Q: What are the two chains, and where do they meet? The target is a bacterial UPF0033 domain-containing protein, and the binder is a 94-residue helical minibinder.
Target sequence: MAKTQDTAALSIRQVKAFLDITDVTCPLTFVKAQAALEELEAGQVLEIRLSEGEPIQNVPHSLKDEGHKILEASLNKDGTFTLFVAKNGL
Starting binder sequence: SRRAEREVDRVFEEQVALLALPPPSEEARNTVLVLRRFAQLVKQHIRGRASSERVRNFYDAAARYLRNLSPAFAPVRQALLDKTRYLLERFVPQ

A: The site is mostly one helical stretch of the target. P27, L28, F30, V31 and A35 give it a greasy surface, with C26 at its edge. Around that lie charges: K32 is positive, while E38, D65 and E66 are negative. The binder covers it with helices 2 and 3. From helix 2, N30, L33, V34 and R37 lie against the greasy residues, while E26 pairs with K32, R36 with E38, and R37 also with E66. From helix 3, F58, A61 and Y65 gather around P27, and R54 reaches D65 and E66.

Q: How far can these answers be trusted?

A: They are predictions. The structures are models, and whether a change helps, harms or leaves binding alone is also judged by computation, not measured. Each mutant is compared with the baseline, the best design so far.

Q: Start with A61F. A61 is a small helix 3 residue resting against the target's P27. Should I expect the change to leave binding to the target intact, or change it?

A: Change it, for the worse, and by a wide margin in the predictions. The baseline stays as it was. The model doesn't place F61 reliably, so its contacts can't be read. A likely reason is size: a phenyl ring may not fit where a methyl group sat against P27.

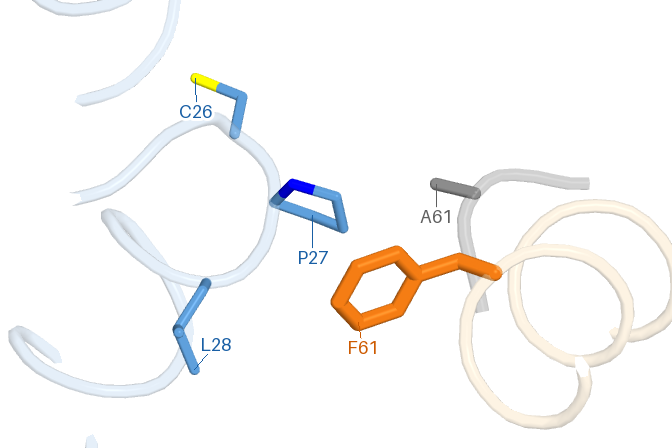
A61F beside the target's C26, P27 and L28, with the old side chain gray, the new one orange and the target's residues blue. The close-ups each come from a single predicted structure, whose polar contacts are dashed; a bond that most other predictions lack is treated as absent in the text.

Q: The next mutant combines A20S, R37F and A61S. A20, in helix 1, has no steady target contact. R37 lies on the target's F30, V31 and E66 and pairs with E66's charge. A61 touches P27. How would you classify the effect on interface affinity: enhancing, neutral or detrimental?

A: Enhancing, as predicted, so all three changes carry forward into the new baseline. F37 lies against the target's F30 and E66, without the salt bridge. S61 keeps the P27 contact, S20 still touches nothing steadily, and R54 loses its contact with D65. An aromatic ring suits a greasy neighbor like F30, which may help, but the three changes came together and none can take the credit yet.

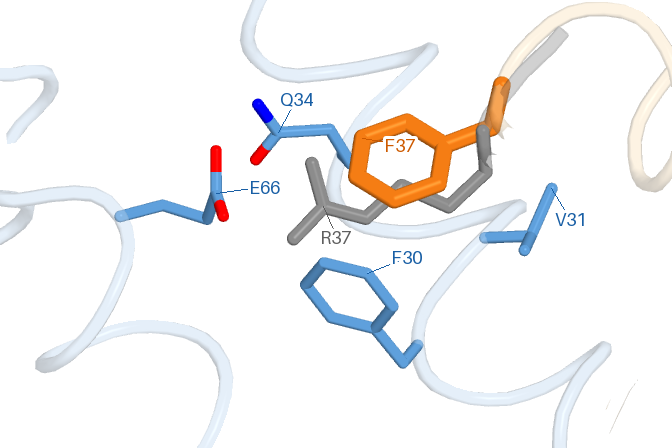
R37F beside the target's F30, V31, Q34 and E66.

Q: Now L33F, on helix 2. L33 only grazes the target's V31 and K32 in this baseline. True or false: the change alters binding to the target very little?

A: False; binding is predicted to deteriorate badly, and the baseline is kept. F33 lies on K32, the binder's N30 gains a hydrogen bond to K32, and F37 also reaches V31. So the visible contacts grow while the prediction falls, and they don't explain the result. The ring's extra bulk may be hard to accommodate here.

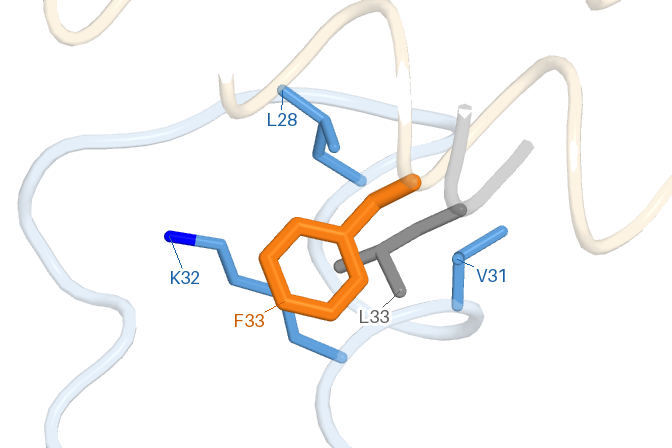
L33F beside the target's L28, V31 and K32.

Q: Take R54A. R54 sits on helix 3 and forms a salt bridge with the target's E66. Is this mutant a weaker or stronger partner for the target?

A: Weaker, it appears from the predictions, so R54 stays in the baseline. A54 has no steady target contact, although F37 picks up V31. The likely reason is charge: alanine can't pair with the acidic E66.

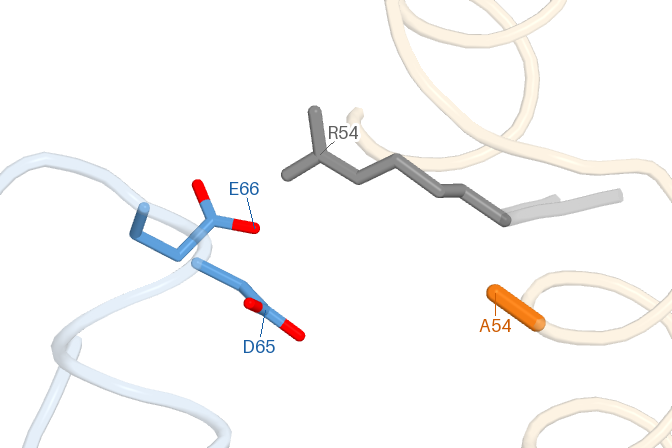
R54A beside the target's D65 and E66.

Q: What does F58L do to binding? F58 is a helix 3 aromatic lying against the target's P27 and V31.

A: It weakens binding, according to the model, and the baseline doesn't move. L58 touches the target's F30 instead of P27 and V31. F37 gains V31, but E26 loses its salt bridge with K32. Leucine is still greasy, so what seems to matter is the larger, flat aromatic surface that it lacks.

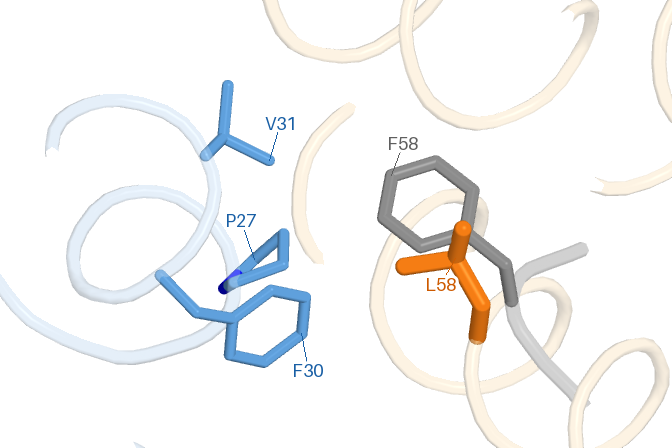
F58L beside the target's P27, F30 and V31.

Q: L88F is on helix 4, where L88 has no steady contact with the target. Should I expect it to leave binding intact, or change it?

A: Change it, for the better, in the predictions. L88F joins the baseline. F88 doesn't steadily touch the target either, so the interface contacts don't explain the gain. An effect on the binder's own packing is possible, but nothing here shows it.

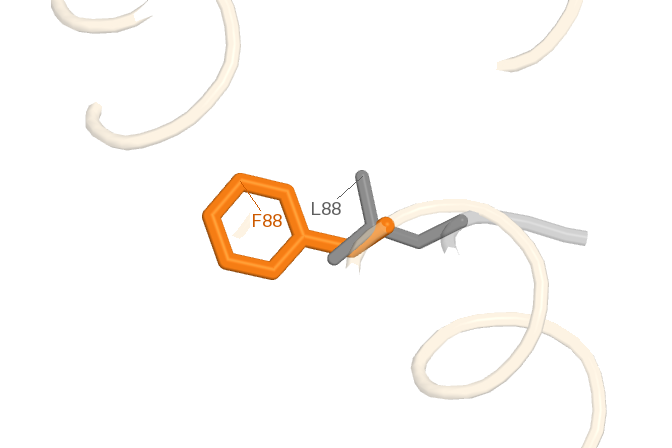
L88F on the binder, with no target residue close enough to be drawn.

Q: T84S is also on helix 4, and T84 likewise has no steady target contact. Enhancing, neutral or detrimental?

A: Neutral, as predicted; the change isn't carried forward. S84 touches nothing on the target, and S61 loses its contact with P27 in this model. Serine differs from threonine by one methyl group, so a small effect away from the interface is unsurprising.

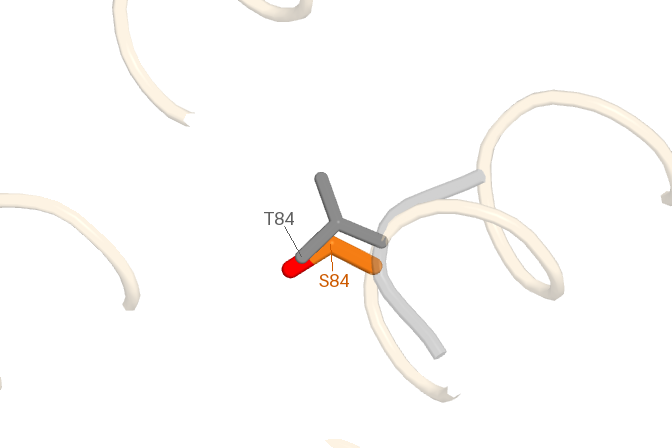
T84S on the binder, with no target residue close enough to be drawn.

Q: Consider R54S. In the current baseline R54 lies against the target's D65 and pairs with E66. True or false: the change makes very little difference to binding?

A: False; binding is predicted to deteriorate, and R54 is retained. S54 has no steady target contact. F37 gains V31 but loses E66. Serine is polar but uncharged, so it probably can't replace arginine's pull on two acidic neighbors, and this fits the result for alanine.

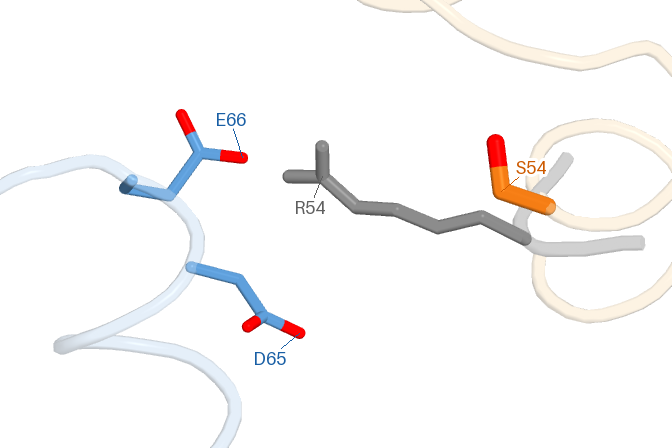
R54S beside the target's D65 and E66.

Q: Another mutant carries Q40L, R54E and Y65W. Q40, on helix 2, grazes the target's E38. R54 meets D65 and E66, and Y65, on helix 3, lies on P27 and L28. Is it a weaker or stronger partner?

A: Weaker, it appears, and by a large predicted margin. The baseline stands. None of the three new side chains is placed reliably, so their contacts can't be compared. R54E puts a negative charge near two acidic target residues, a plausible source of repulsion, but the changes came together and their shares can't be separated.

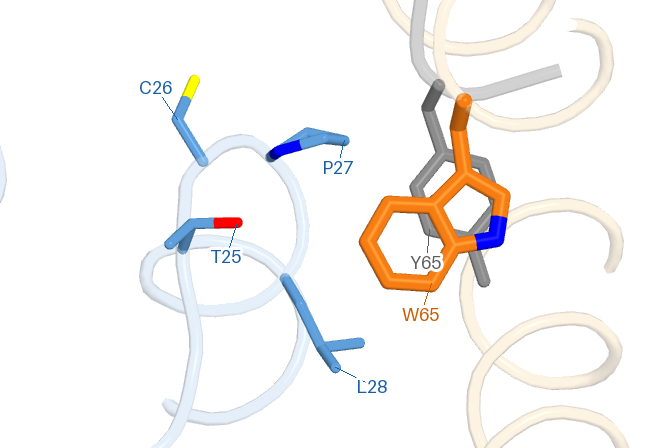
Y65W beside the target's T25, C26, P27 and L28.

Q: What does F37R do to binding? It puts arginine back at a helix 2 position where F37 now lies on the target's F30 and E66.

A: It weakens binding severely in the prediction, so F37 stays. R37 lies on F30 and V31 and regains the salt bridge with E66, so the contact list alone doesn't explain the loss. Perhaps an aromatic side chain suits the greasy surroundings better than a charged one. Because this change stands alone, it supports phenylalanine over arginine here in the current baseline.

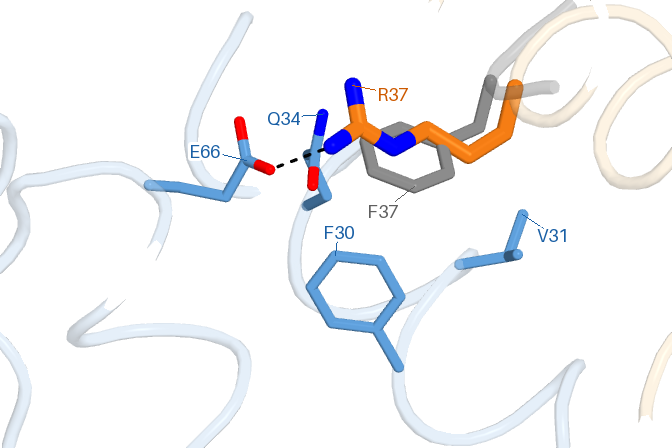
F37R beside the target's F30, V31, Q34 and E66.

Q: Three helix 2 changes come together in E26D, N30D and L33W. E26 pairs with the target's K32, N30 lies on L28, and L33 grazes V31 and A35. Should I expect binding to stay intact, or change?

A: Change, for the worse, and the predicted drop is large. The baseline is unchanged. D26 loses the K32 salt bridge, while D30 gains one and keeps L28. W33 lies on A35, and R36 loses its pairing with E38. Aspartate's shorter side chain may explain the loss at position 26, but the overall drop can't be assigned to one change.

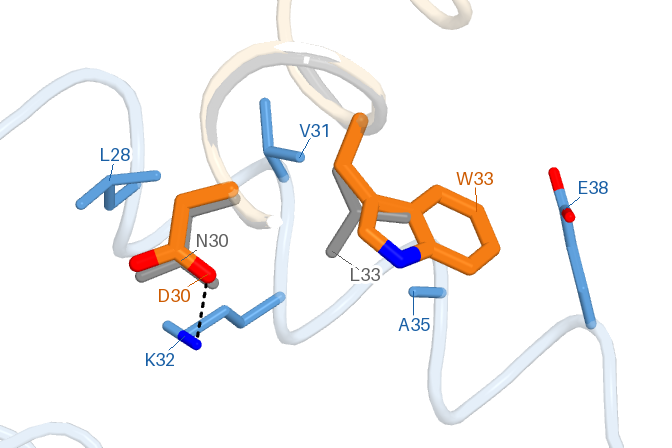
L33W and N30D beside the target's L28, V31, K32, A35 and E38.

Q: R36E reverses a charge on helix 2, where R36 forms a salt bridge with the target's E38. Enhancing, neutral or detrimental?

A: Detrimental, by prediction, and R36 remains in the baseline. E36 has no steady target contact. Two negative side chains should repel rather than attract, which fits the loss of the pairing.

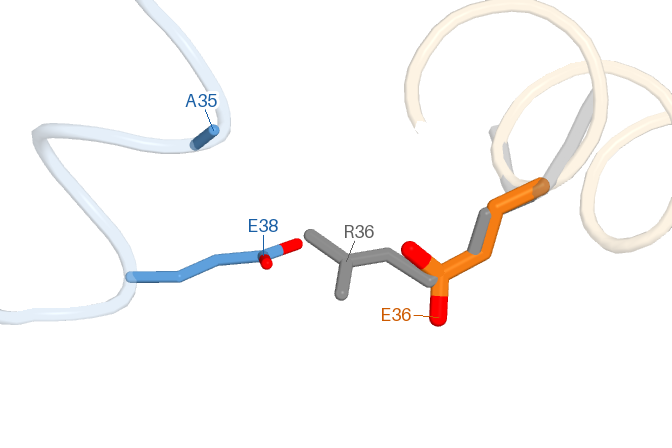
R36E beside the target's A35 and E38.

Q: The next mutant has V34P, R54W and Y65W. V34, on helix 2, touches the target's P27; R54 meets D65 and E66; Y65 lies on P27 and L28. True or false: binding changes very little?

A: False; binding is predicted to deteriorate greatly, and nothing carries forward. W54 lies on F30, S62 and D65 and hydrogen-bonds to E66, while W65 keeps P27 and L28. P34 only grazes P27, L28 and V31, and the salt bridges from E26 to K32 and R36 to E38 disappear. Proline tends to disrupt helices, which might disturb helix 2, but the three changes aren't separated.

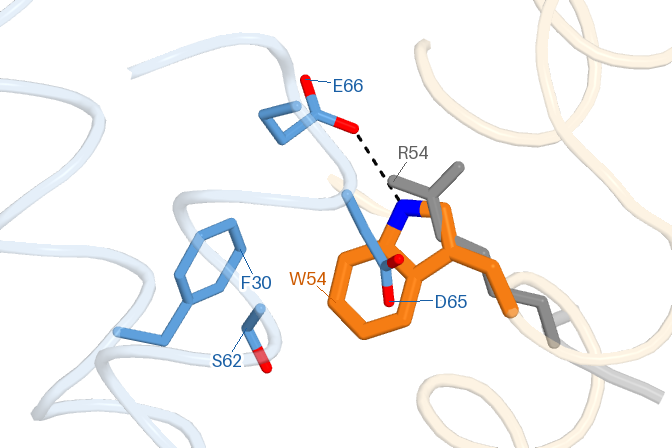
R54W beside the target's F30, S62, D65 and E66.

Q: Is the Q44R mutant a weaker or stronger partner for the target? Q44 sits on helix 2 and only grazes the target's E66.

A: Stronger, it appears from the predictions, and Q44R enters the baseline. R44 forms a salt bridge with E66. The likely gain is charge: arginine is positive where glutamine is neutral, and here it adds that attraction while F37 stays in place.

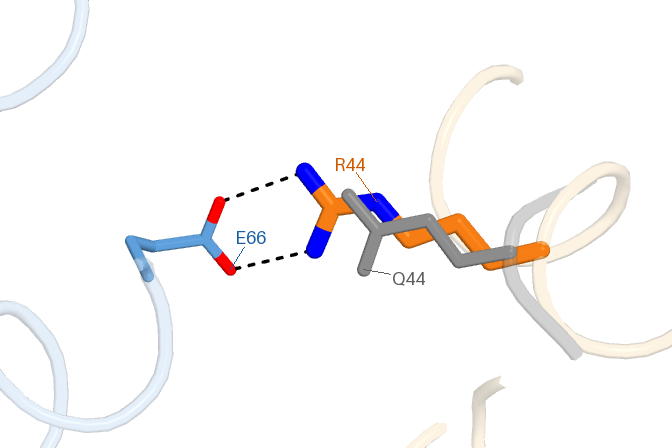
Q44R beside the target's E66.

Q: What do N30T, S61F and Y65N do to binding together? N30 lies on the target's L28, S61 on P27, and Y65 on both.

A: They weaken it, with a large predicted loss, so the baseline holds. T30 keeps L28, and F61 touches P27 and L28. N65 has no steady target contact, and V34 loses P27. Asparagine lacks tyrosine's aromatic surface, a plausible part of the loss, though F61 may also be too bulky; the mutant can't tell them apart.

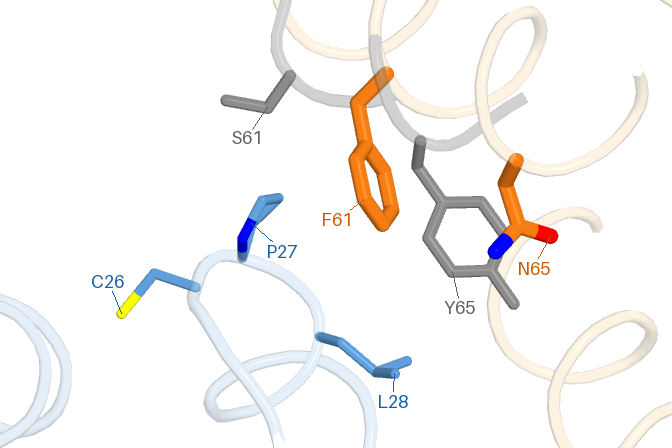
S61F and Y65N beside the target's C26, P27 and L28.

Q: N30D returns, this time with V55T and N57S. N30 touches the target's L28, while V55 and N57, both on helix 3, have no steady target contact. Should I expect binding to stay intact, or change?

A: Stay intact, by prediction; the baseline is not replaced. D30 keeps L28 and adds a salt bridge with K32, while T55 and S57 still touch nothing steadily. The opposite charges explain the new pairing, but it brings no predicted net gain. E26 already pairs with K32, so the extra charge may be redundant.

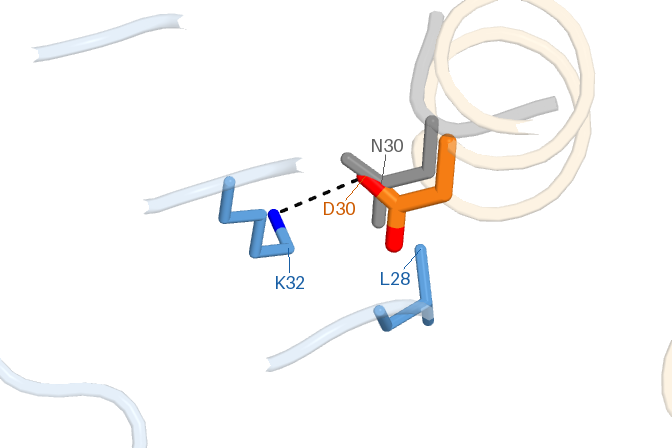
N30D beside the target's L28 and K32.

Q: How about R36Q, F37I and S61T? R36 pairs with the target's E38, F37 lies on F30 and E66, and S61 touches P27. Enhancing, neutral or detrimental?

A: Detrimental, and strongly so in the predictions. The baseline keeps all three original residues. Q36 has no steady target contact, I37 moves to V31 and Q34, and T61 keeps P27. Elsewhere, L33 loses A35, while V34 and F58 trade P27 for V31 and F30 respectively. Losing R36's charge and F37's aromatic ring may both contribute, but their shares are unknown.

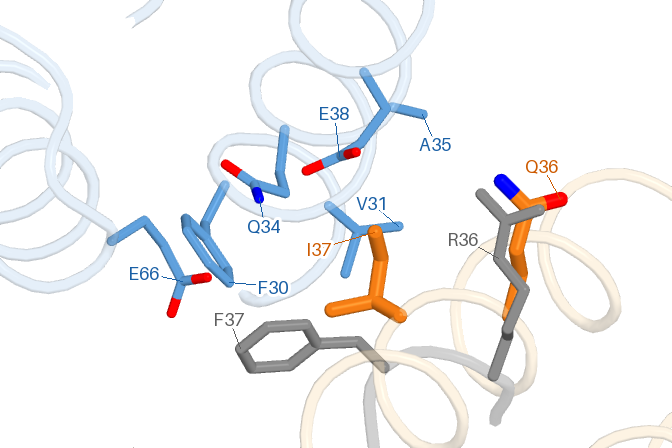
F37I and R36Q beside the target's F30, V31, Q34, A35, E38 and E66.

Q: Finally, L33K puts a charge on helix 2 where L33 lies against the target's A35. True or false: the change affects binding very little?

A: False; binding is predicted to deteriorate, and L33 stays. K33 still touches A35, and V34 gains V31, but R36 loses its salt bridge with E38. A charged side chain is probably a poorer match than leucine for this greasy spot.

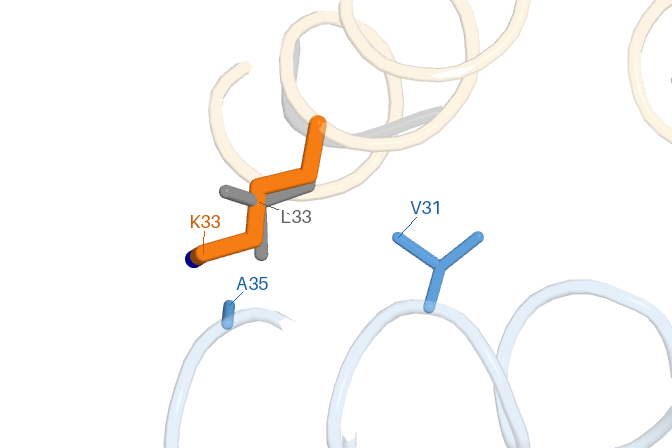
L33K beside the target's V31 and A35.

Q: Which design comes out best overall?

A: The baseline after Q44R, which carries A20S, R37F, A61S, L88F and Q44R. It is predicted to be far better than the start, with a confidently modelled interface.
Final binder sequence: SRRAEREVDRVFEEQVALLSLPPPSEEARNTVLVLRFFAQLVKRHIRGRASSERVRNFYDSAARYLRNLSPAFAPVRQALLDKTRYLFERFVPQ

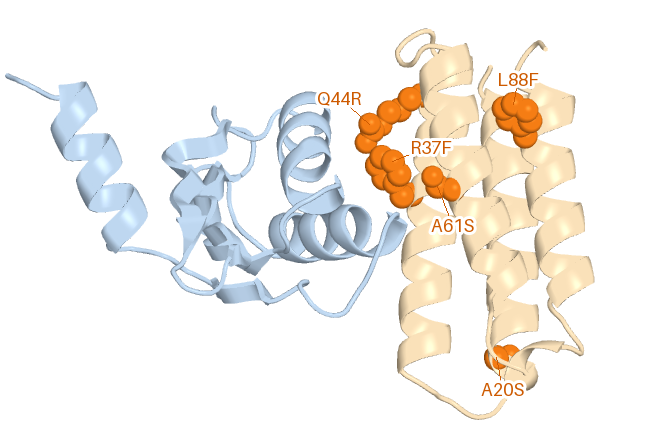
The whole final complex, target pale blue and binder pale orange, with the side chains that differ from the start as orange spheres.

Q: What does this target want from a binder, then?

A: The predictions favor a greasy, partly aromatic center ringed by matched charges. At position 37, phenylalanine against the target's F30 is preferred to arginine; isoleucine did poorly only alongside other changes. F58 should stay aromatic near P27 and V31. L33 is best left as leucine, since phenylalanine and lysine each hurt alone. Position 61 favors a small residue by P27: alanine and serine both serve, while phenylalanine alone is costly. Keep Y65 on P27 and L28, and V34 nearby, though their replacements were tested only in combinations.

For charge, the acidic D65 and E66 call for arginine at position 54, where alanine and serine each fall short, and E66 also favors arginine at 44. R36 suits E38, and glutamate there is harmful. E26 suits K32, but its case rests on a combined mutant. Avoid acidic side chains facing E38, D65 or E66, bulk at 33 or 61, and the assumption that more contacts mean better binding. L88F is a reminder that a predicted gain can also come from outside the interface, for reasons the contacts don't show.